# Reading the interface between a nanobody and FliS

The target is FliS from a gammaproteobacterium, a chaperone that assists the export of flagellin. The binder is a nanobody (VHH) of 119 residues.

Target sequence: MHQGIKTYANLGNYTAATDADPHTLITMLFDGALERIASAKGAMQAGDVAMKGLMISKAITVVDGLRAHLDLEKGGEIAENLRNLYDFAENRLFEANFNNSAEMLDEVTQILLTLKEAWVGIKPKAEKPATEESSYE

Starting nanobody: EVQLVESGGGLVQPGGSLRLSCAASGFTISSYGMSWVRQAPGKGLEWVSYITGSRGYINYADSVKGRFTISRDNSKNTLYLQMNSLRAEDTASYYCARESLYYDGPDVWGQGTLVTVSS

Here is the predicted structure of the unmutated complex.
């Protein structure tokens, strides 16, 4: 039955998410979005319009997750600029699907890779701050 | 506890209609991508339809496009699948699924509801 598939996926996802600090969770969201964009490109090249659209829509949902974490972080001009950049990425993904444009997918990939590289380079210096524990709520 | 509970399956004649419901608890349905997935007897899983989280974009498999409609009612925290013009090949167990944000694939599944399309 499909209970085995559900159980297996939940165990892997649950273990990673439960043990990961907030910095790692954001890195996983970047990777999740990038993986779905890559799958959409593959589907686009294979002429699989339905799968292309599905993977692009899933990527948009993951970028929504990245933007939602900004709403839980401290504000300021940097957070506002990142929010605008995520909004742009989501709109560009929609346009890439509508226009069947691998170039537009590549553009979003570069944006997310740049942001991921910057995020990975900003390692927390101190032990888990209180704000990271409160995101657990 | 996070749960998805499907209902609305049953026996229907070809050309008929059914509406499946999926009640979600333990999370807000509009915060996640949600899918309908089906499995015909003796076959593998086949993705049917997807709706994005907050933006509400919708995708269908080619096999159901034009006949099936996915929707949600955020006030009831419930996902729906309206199935029209049913065919024998639509016979399957239908599952509601919450898509993971972290990996490609569902992280929560319902128990499924059986749809049988037969004369």
């Amino acid at each position: 039955m499909h209970q085995g598939i559900k159980t297996y996926a939940n165990l892997g996802n649950y273990t990673a998410a439960t043990d990961a600090d907030p910095h790692t969770l954001i890195t996983m969201l970047f990777d999740g979005a990038l993986e779905r964009i890559a799958s959409a490109k593959g589907a686009m090249q294979a002429g699989d319009v339905a799968m292309k659209g599905l993977m692009i829509s899933k990527a948009i949902t993951v970028v929504d997750g990245l933007r939602a974490h900004l709403d839980l972080e401290k504000g300021g001009e940097i957070a506002e600029n990142l929010r605008n950049l995520y909004d742009f990425a989501e709109n560009r993904l929609f346009e890439a699907n509508f226009n069947n444009s691998a170039e537009m997918l590549d553009e979003v990939t570069q944006i997310l890779l740049t942001l991921k590289e910057a995020w990975v380079g900003i390692k927390p210096k101190a032990e888990k701050p209180a704000t990271e524990e409160s995101s657990y709520e | 506890e996070v749960q998805l509970v499907e209902s609305g399956g049953g026996l229907v004649q070809p050309g008929g209609s059914l509406r499946l419901s999926c009640a979600a608890s333990g999370f807000t349905i509009s915060s996640y991508g949600m899918s309908w997935v089906r499995q015909a007897p003796g076959k593998g899983l086949e993705w049917v339809s997807y709706i994005t989280g907050s933006r509400g974009y919708i995708n269908y498999a080619d096999s159901v496009k034009g006949r099936f409609t996915i929707s949600r009612d955020n006030s009831k925290n419930t996902l729906y699948l309206q199935m029209n013009s049913l065919r024998a090949e639509d016979t399957a167990s239908y599952y509601c699924a919450r898509e993971s944000l972290y990996y490609d694939g569902p992280d929560v599944w319902g128990q499924g509801t059986l749809v049988t399309v037969s004369s």

The site is mostly helical, with a contribution from the loop near the target's N-terminus. It mixes hydrophobic residues (L25, M28, L29, L54, I60, F94) with basic ones (R36, K58, R67) and acidic ones (D64, D87, E90). Residues are numbered sequentially along each chain, so nanobody positions do not follow a standard antibody scheme.

Every structure and every change in binding described here is a computed prediction, not a measurement. Each design is made from the best design so far and compared with it, and replacements are always in the nanobody.

## 1. Y103H

Y103, in CDR3, rests against the target's N13, and its backbone hydrogen-bonds to the target's R36. With histidine here, predicted affinity is about the same, and the starting design stays in place.

The new ring lies against the target's Y14, while the backbone bond persists. That bond needs no particular side chain, which may explain the tolerance.

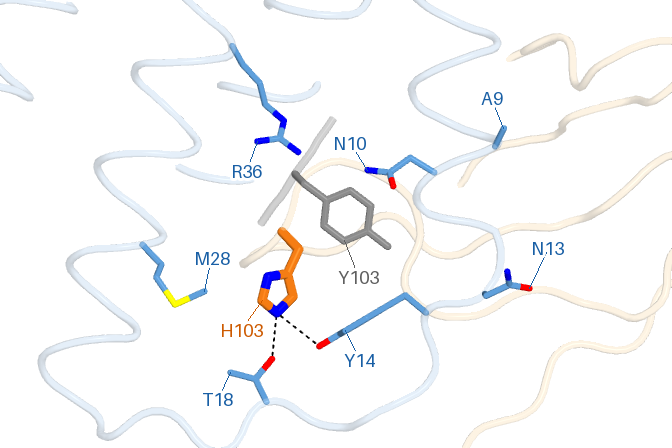
Y103H near the target's N13, Y14 and R36, with the old side chain in gray, the new one in orange and target residues in blue. In every panel, a dashed line is a polar contact in that particular model; only those that persist from model to model count as bonds in the text.

## 2. E99D and D107E

Both positions are in CDR3. E99 lies along the target's K58 and forms a salt bridge with it, while D107 only grazes the target's N13. Together, the replacements give higher predicted affinity, and both are carried forward.

D99 keeps the salt bridge with a shorter side chain, and E107 makes no lasting contact. The backbone of the nanobody's S54 also gains a hydrogen bond to the target's D64. A less flexible acid may hold K58 at a lower entropic cost, but this design cannot separate the two replacements.

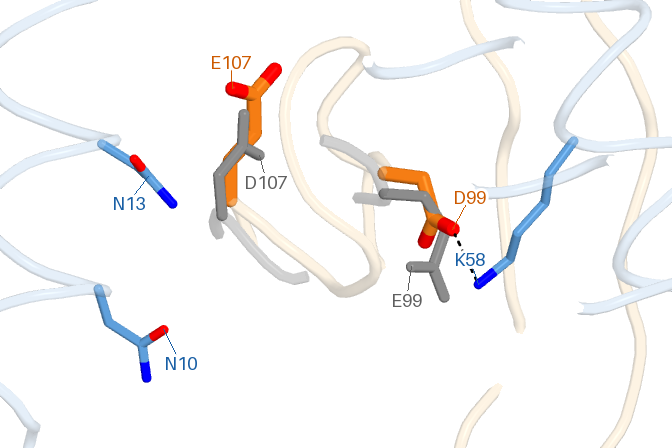
E99D and D107E, with the target's N10, N13 and K58.

## 3. Y57D

In CDR2, Y57 covers the target's I60 and F94. Predicted affinity is lower with aspartate, so tyrosine stays.

D57 still touches F94 but loses I60. The nanobody's R55 moves against I60 and gives up its salt bridge with the target's E90. A small, charged side chain is probably a poor substitute for an aromatic ring over this hydrophobic patch.

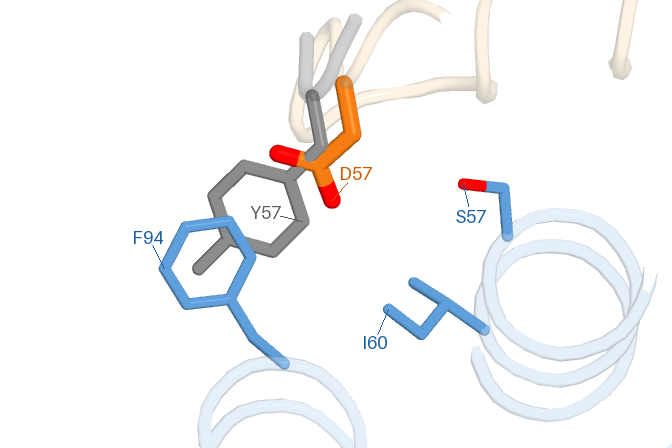
Y57D beside the target's S57, I60 and F94.

## 4. Y32S

Y32, in CDR1, makes only slight contact with the target's T61. Serine brings a higher predicted affinity, and this becomes the best design so far.

S32 has no steady contact with the target, and the nanobody shifts its pose. Removing a bulky ring may let the other loops settle better, but the contacts themselves do not explain the gain.

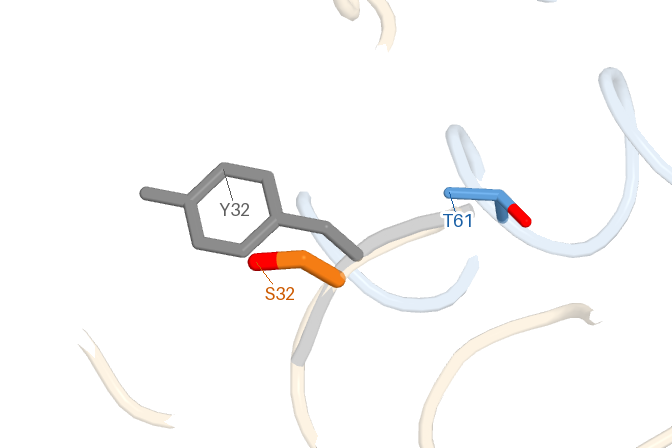
Y32S and the target's T61.

## 5. Y103F

In the best design so far, CDR3's Y103 holds the target only through its backbone bond to R36. Removing the hydroxyl leaves predicted affinity essentially unchanged, and the replacement is not kept.

F103 retains that bond and lies against the target's Y8, N10 and Y14. These added contacts bring no evident benefit, so, as with histidine, the backbone seems to matter more than the choice of ring.

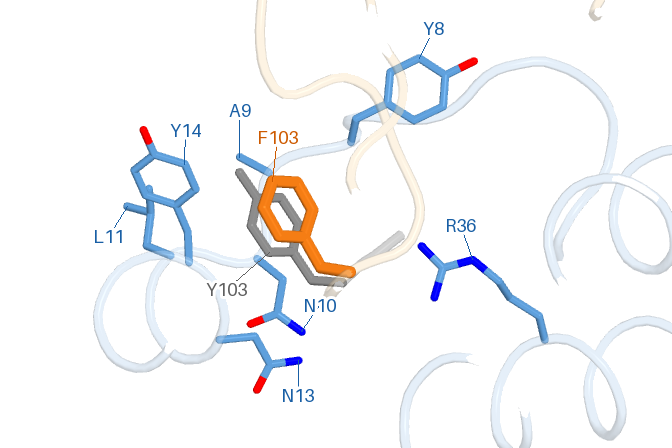
Y103F among the target's Y8, N10, Y14 and R36.

## 6. D99F

D99 in CDR3 pairs with the target's K58. When phenylalanine takes its place, predicted affinity is much lower, and aspartate is retained.

The ring touches K58 but cannot balance its charge. The pose shifts, and the nanobody's S100 loses its backbone bond to the target's R36. A new salt bridge from the nanobody's R55 to the target's D87 does not compensate. Lost charge pairing and added bulk probably both contribute.

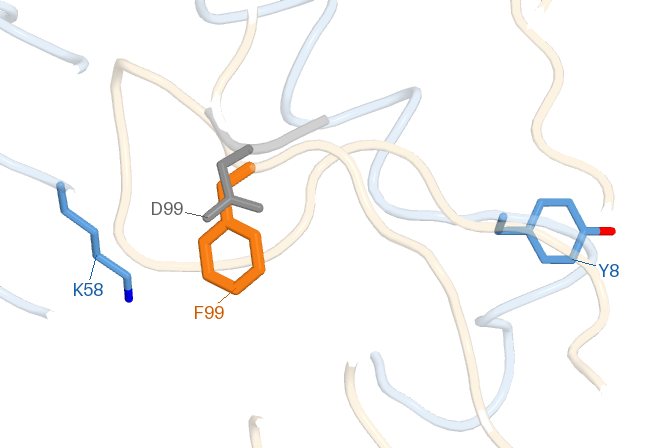
D99F with the target's Y8 and K58.

## 7. Y50R and S100I

Y50, in CDR2, sits against the target's L54, S57 and K58 and hydrogen-bonds to its T61. S100, in CDR3, bonds through its backbone to the target's R36. The pair yields far lower predicted affinity and is dropped.

No reliable binding arrangement emerges, so new contacts cannot be described. Arginine could place a positive charge near K58, and branched isoleucine could strain CDR3. Either or both might be responsible.

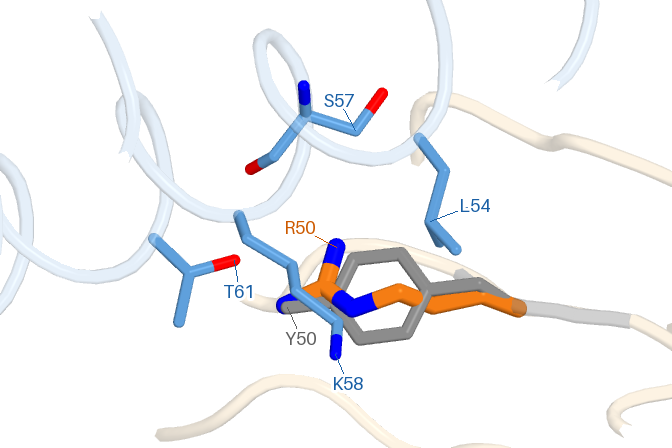
Y50R overlaid on the earlier design's pose, with the target's L54, S57, K58 and T61.

## 8. G53D and P106E

The nanobody's G53, in CDR2, brushes the target's T61, and P106, in CDR3, brushes the target's A9. Predicted affinity is much lower with the two acids, and neither is adopted.

The model again cannot place the nanobody with confidence. Glycine permits unusual backbone angles and proline restricts them, so both may shape their loops despite making little contact. D53 could also be repelled by the target's D64. The two effects cannot be told apart here.

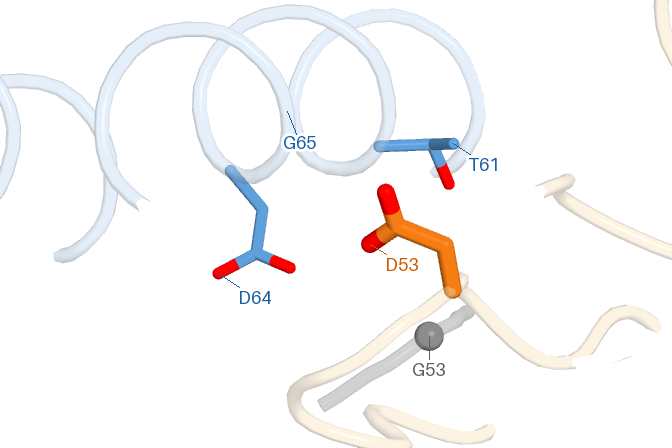
G53D near the target's T61, D64 and G65.

## 9. S54R

The nanobody's S54, in CDR2, hydrogen-bonds to the target's D64. With arginine, predicted affinity is higher, making this the best design so far.

R54 lies against the target's D64 and R67 and forms salt bridges with D64, D87 and E90. Its neighbor R55 gains a salt bridge and a hydrogen bond to D87 and no longer sits close to R67. In the framework, L45 meets the target's Y8. A long, positive side chain appears well suited to this acidic cluster, enough to outweigh its own closeness to the positive R67.

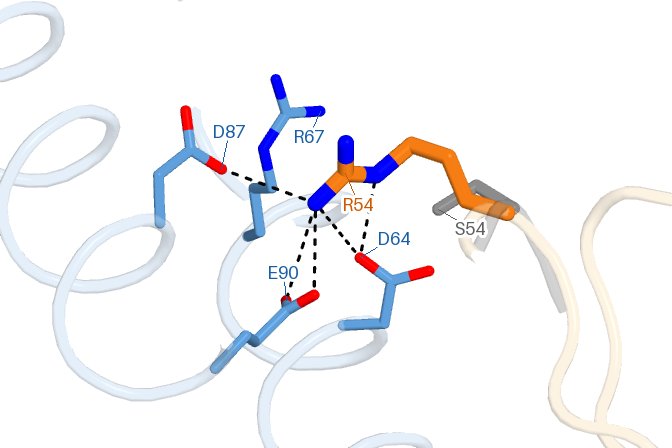
S54R with the target's D64, R67, D87 and E90.

## 10. Y50S and R55Q

Both replacements are in CDR2. Y50 contacts the target's L54, S57, K58 and T61. R55 forms salt bridges with the target's D87 and E90 and hydrogen-bonds to N91 and the D87 backbone. This design has much lower predicted affinity and is set aside.

S50 hardly reaches the target's L54, and Q55 manages only a hydrogen bond to E90. The pose shifts, and the nanobody's D99 and D104 both lose K58, with D104 pairing with the target's R36 instead. Aromatic packing and charge pairing disappear together, so the loss cannot be assigned to one replacement.

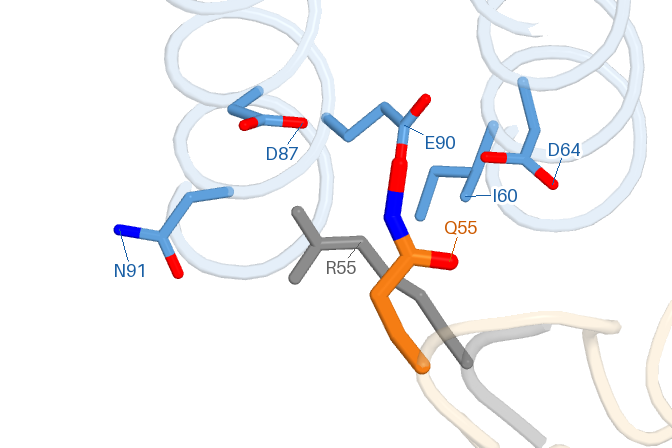
R55Q near the target's D87, E90 and N91.

## 11. R54M and Y103L

R54 in CDR2 engages the target's D64, D87 and E90, while Y103 in CDR3 makes its backbone bond to the target's R36. Predicted affinity is far lower for the combination, which is not carried forward.

M54 merely skims D64. L103 keeps the backbone bond and touches the target's Y8 and N10. The pose moves, and the nanobody's D104 loses its salt bridge to K58. The missing arginine charge is a likely cause, though leucine may contribute, since only rings have been tried alone at 103.

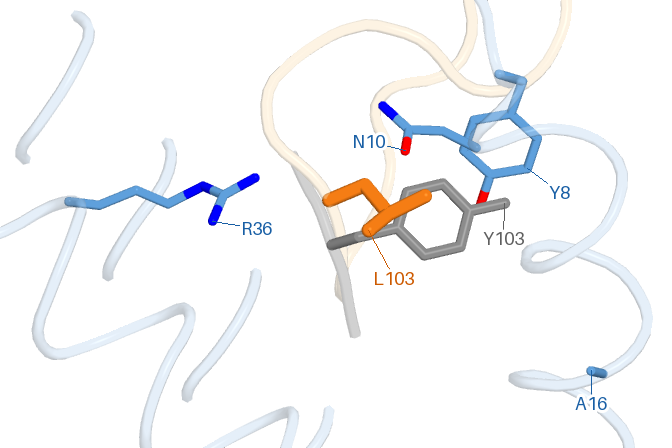
Y103L with the target's Y8, N10, A16 and R36.

## 12. S35D

S35, in CDR1, has no persistent contact with the target. Aspartate makes no clear difference to predicted affinity, so serine remains.

D35 comes just within reach of the target's K58 without forming a salt bridge. That lysine already pairs with the nanobody's D99 and D104, so another acid may have little to add.

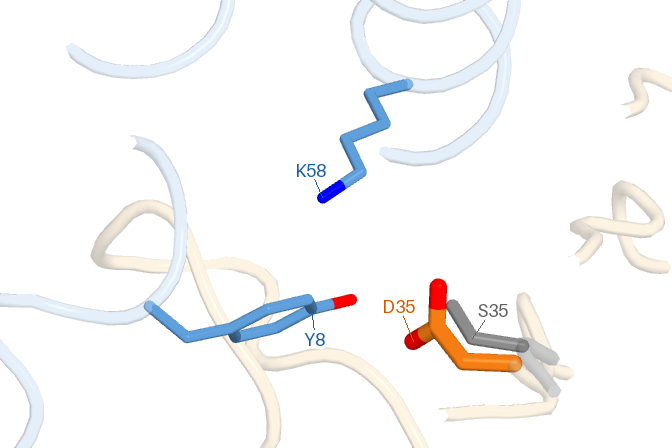
S35D near the target's Y8 and K58.

## 13. N59L

N59, in CDR2, hydrogen-bonds to the target's S57 and to the backbone of the target's G53, and it rests against the target's L54. Leucine gives a much lower predicted affinity, and asparagine stays.

L59 touches only G53, and the pose shifts. Although similar in size to asparagine, leucine has no side-chain donor or acceptor. The amide's hydrogen bonds probably help fix the nanobody's position on this helix.

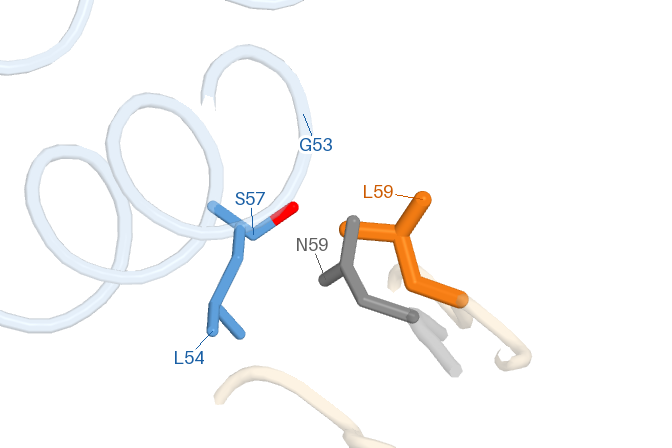
N59L beside the target's G53, L54 and S57.

## 14. D104F

D104, in CDR3, forms a salt bridge with the target's K58. Predicted affinity is about level after the change to phenylalanine, and the best design so far stands.

In a shifted pose, F104 lies against the target's E35 and R36. This packing may offset the lost bridge, or the nanobody's D99 may be partner enough for K58. The same replacement is costly at 99, so acids that meet the same lysine need not be equally important.

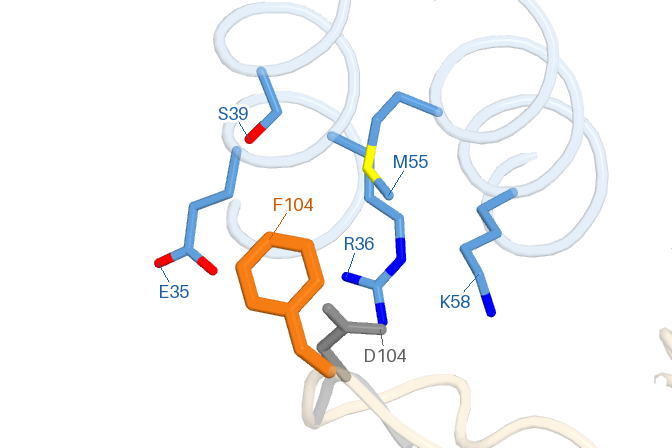
D104F with the target's E35, R36 and K58.

## 15. D104E

Here the CDR3 aspartate that pairs with the target's K58 is lengthened to glutamate. The result is a similar predicted affinity, and D104 is retained.

E104 bridges to the target's R36 as well as K58. The pose shifts and, as with phenylalanine, the nanobody's L45 loses the target's Y8. Position 104 seems permissive, and an added salt bridge need not be a net gain.

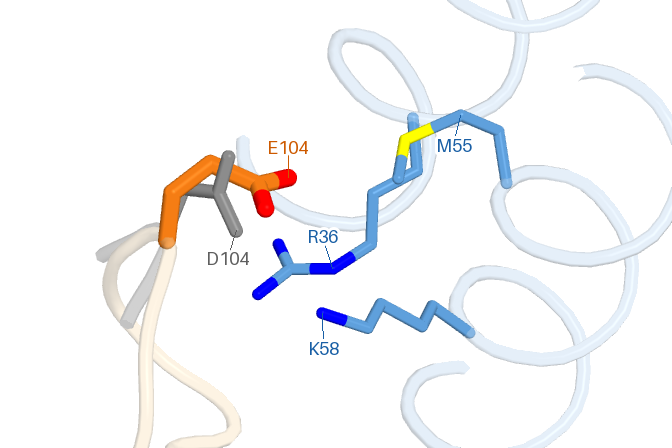
D104E with the target's R36, M55 and K58.

## 16. T52Y

T52, in CDR2, sits against the target's S57. With tyrosine, predicted affinity is lower, and the replacement is discarded.

Y52 reaches the target's T61 and hydrogen-bonds to its D64, but the pose changes. The nanobody's R54 loses its salt bridge to D87, and its D62 approaches the target's like-charged D48. The large ring seems to make its own contacts at the expense of the surrounding fit.

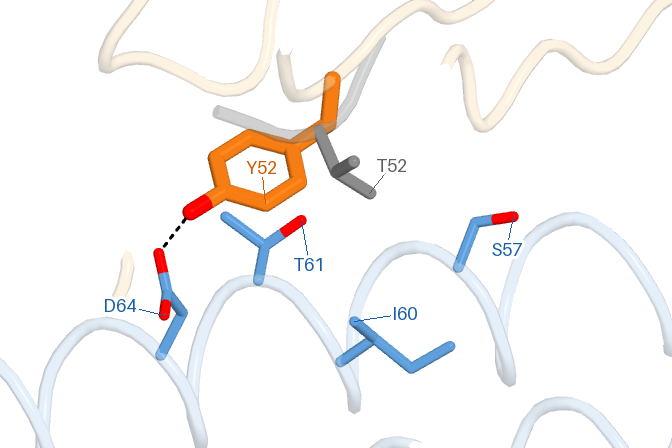
T52Y among the target's S57, I60, T61 and D64.

## 17. E107D

E107, in CDR3, makes no steady target contact, and this replacement restores the starting aspartate. Predicted affinity holds roughly steady, so E107 stays.

D107 is likewise out of contact, and the nanobody's L101 loses the target's V62 without evident cost. Since either acid serves here, the gain in design 2 probably comes from E99D, although other positions have changed since then.

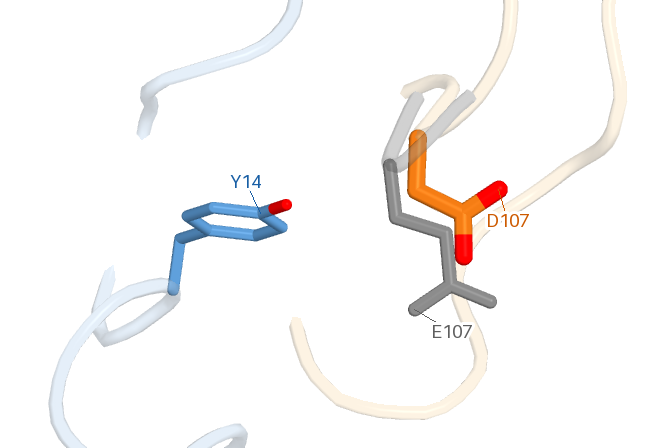
E107D and the target's Y14.

## 18. R54Q

R54 in CDR2 forms salt bridges with the target's D64, D87 and E90. Glutamine leads to lower predicted affinity, and arginine is kept.

Q54 only grazes D64, and the nanobody's R55 loses its salt bridge to D87. Glutamine is fairly long and polar, but uncharged. Together with the serine and methionine designs, this suggests that positive charge and reach are what this position needs.

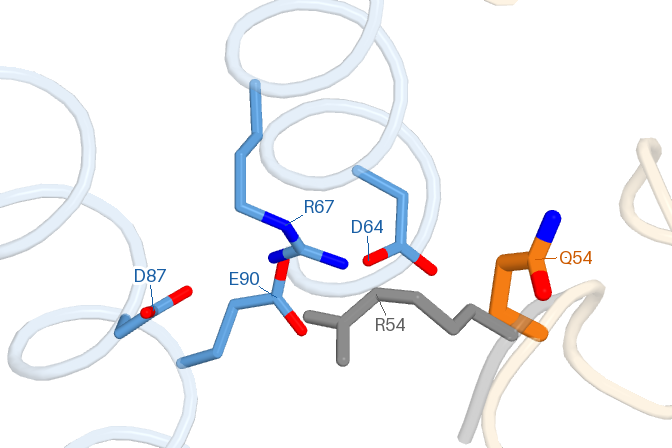
R54Q with the target's D64, R67, D87 and E90.

## The resulting nanobody

The best design overall is design 9, which carries Y32S, S54R, E99D and D107E. Its predicted affinity is much higher than that of the starting nanobody, and its interface is modelled with confidence.

Final sequence: EVQLVESGGGLVQPGGSLRLSCAASGFTISSSGMSWVRQAPGKGLEWVSYITGRRGYINYADSVKGRFTISRDNSKNTLYLQMNSLRAEDTASYYCARDSLYYDGPEVWGQGTLVTVSS

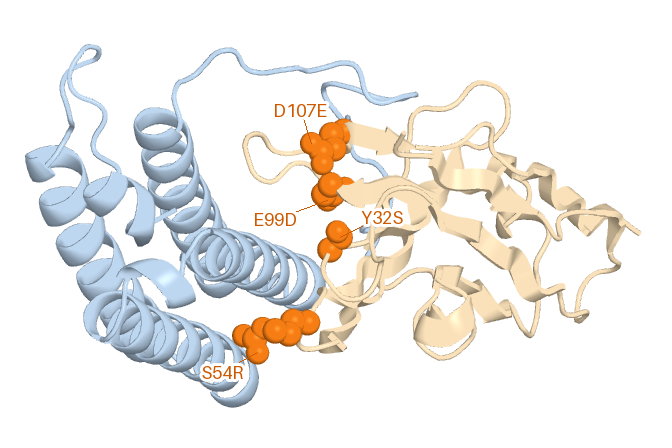
The whole final complex, with the target in pale blue, the nanobody in pale orange and side chains that differ from the start as orange spheres.

## What the predictions favor against FliS

In CDR2, the predictions favor arginine at 54, working beside R55 against the target's D64, D87 and E90. They also favor an aromatic ring at 57 over the target's I60 and F94, a hydrogen-bonding amide at 59 and a compact residue at 52. The nanobody's Y50 makes broad contact and looks worth keeping, although it and R55 are only ever replaced alongside another residue.

In CDR3, the predictions favor an acid at 99, probably the shorter aspartate, facing the target's K58. L101 and Y102 cover the hydrophobic surface formed by the target's L25, M28, L29 and V62, but neither is tested. Position 103 accepts several rings while its backbone holds the target's R36, and 104 and 107 tolerate the replacements tried. In CDR1, serine is preferred to tyrosine at 32.

The predictions argue against removing the charge at 54 or 99, putting an acid at 57, adding bulk at 52 or making 59 hydrophobic. Replacing the nanobody's G53 and P106 together with acids is also disfavored. A new contact is best judged by what happens to the rest of the interface, since several designs gain contacts with no rise in predicted affinity.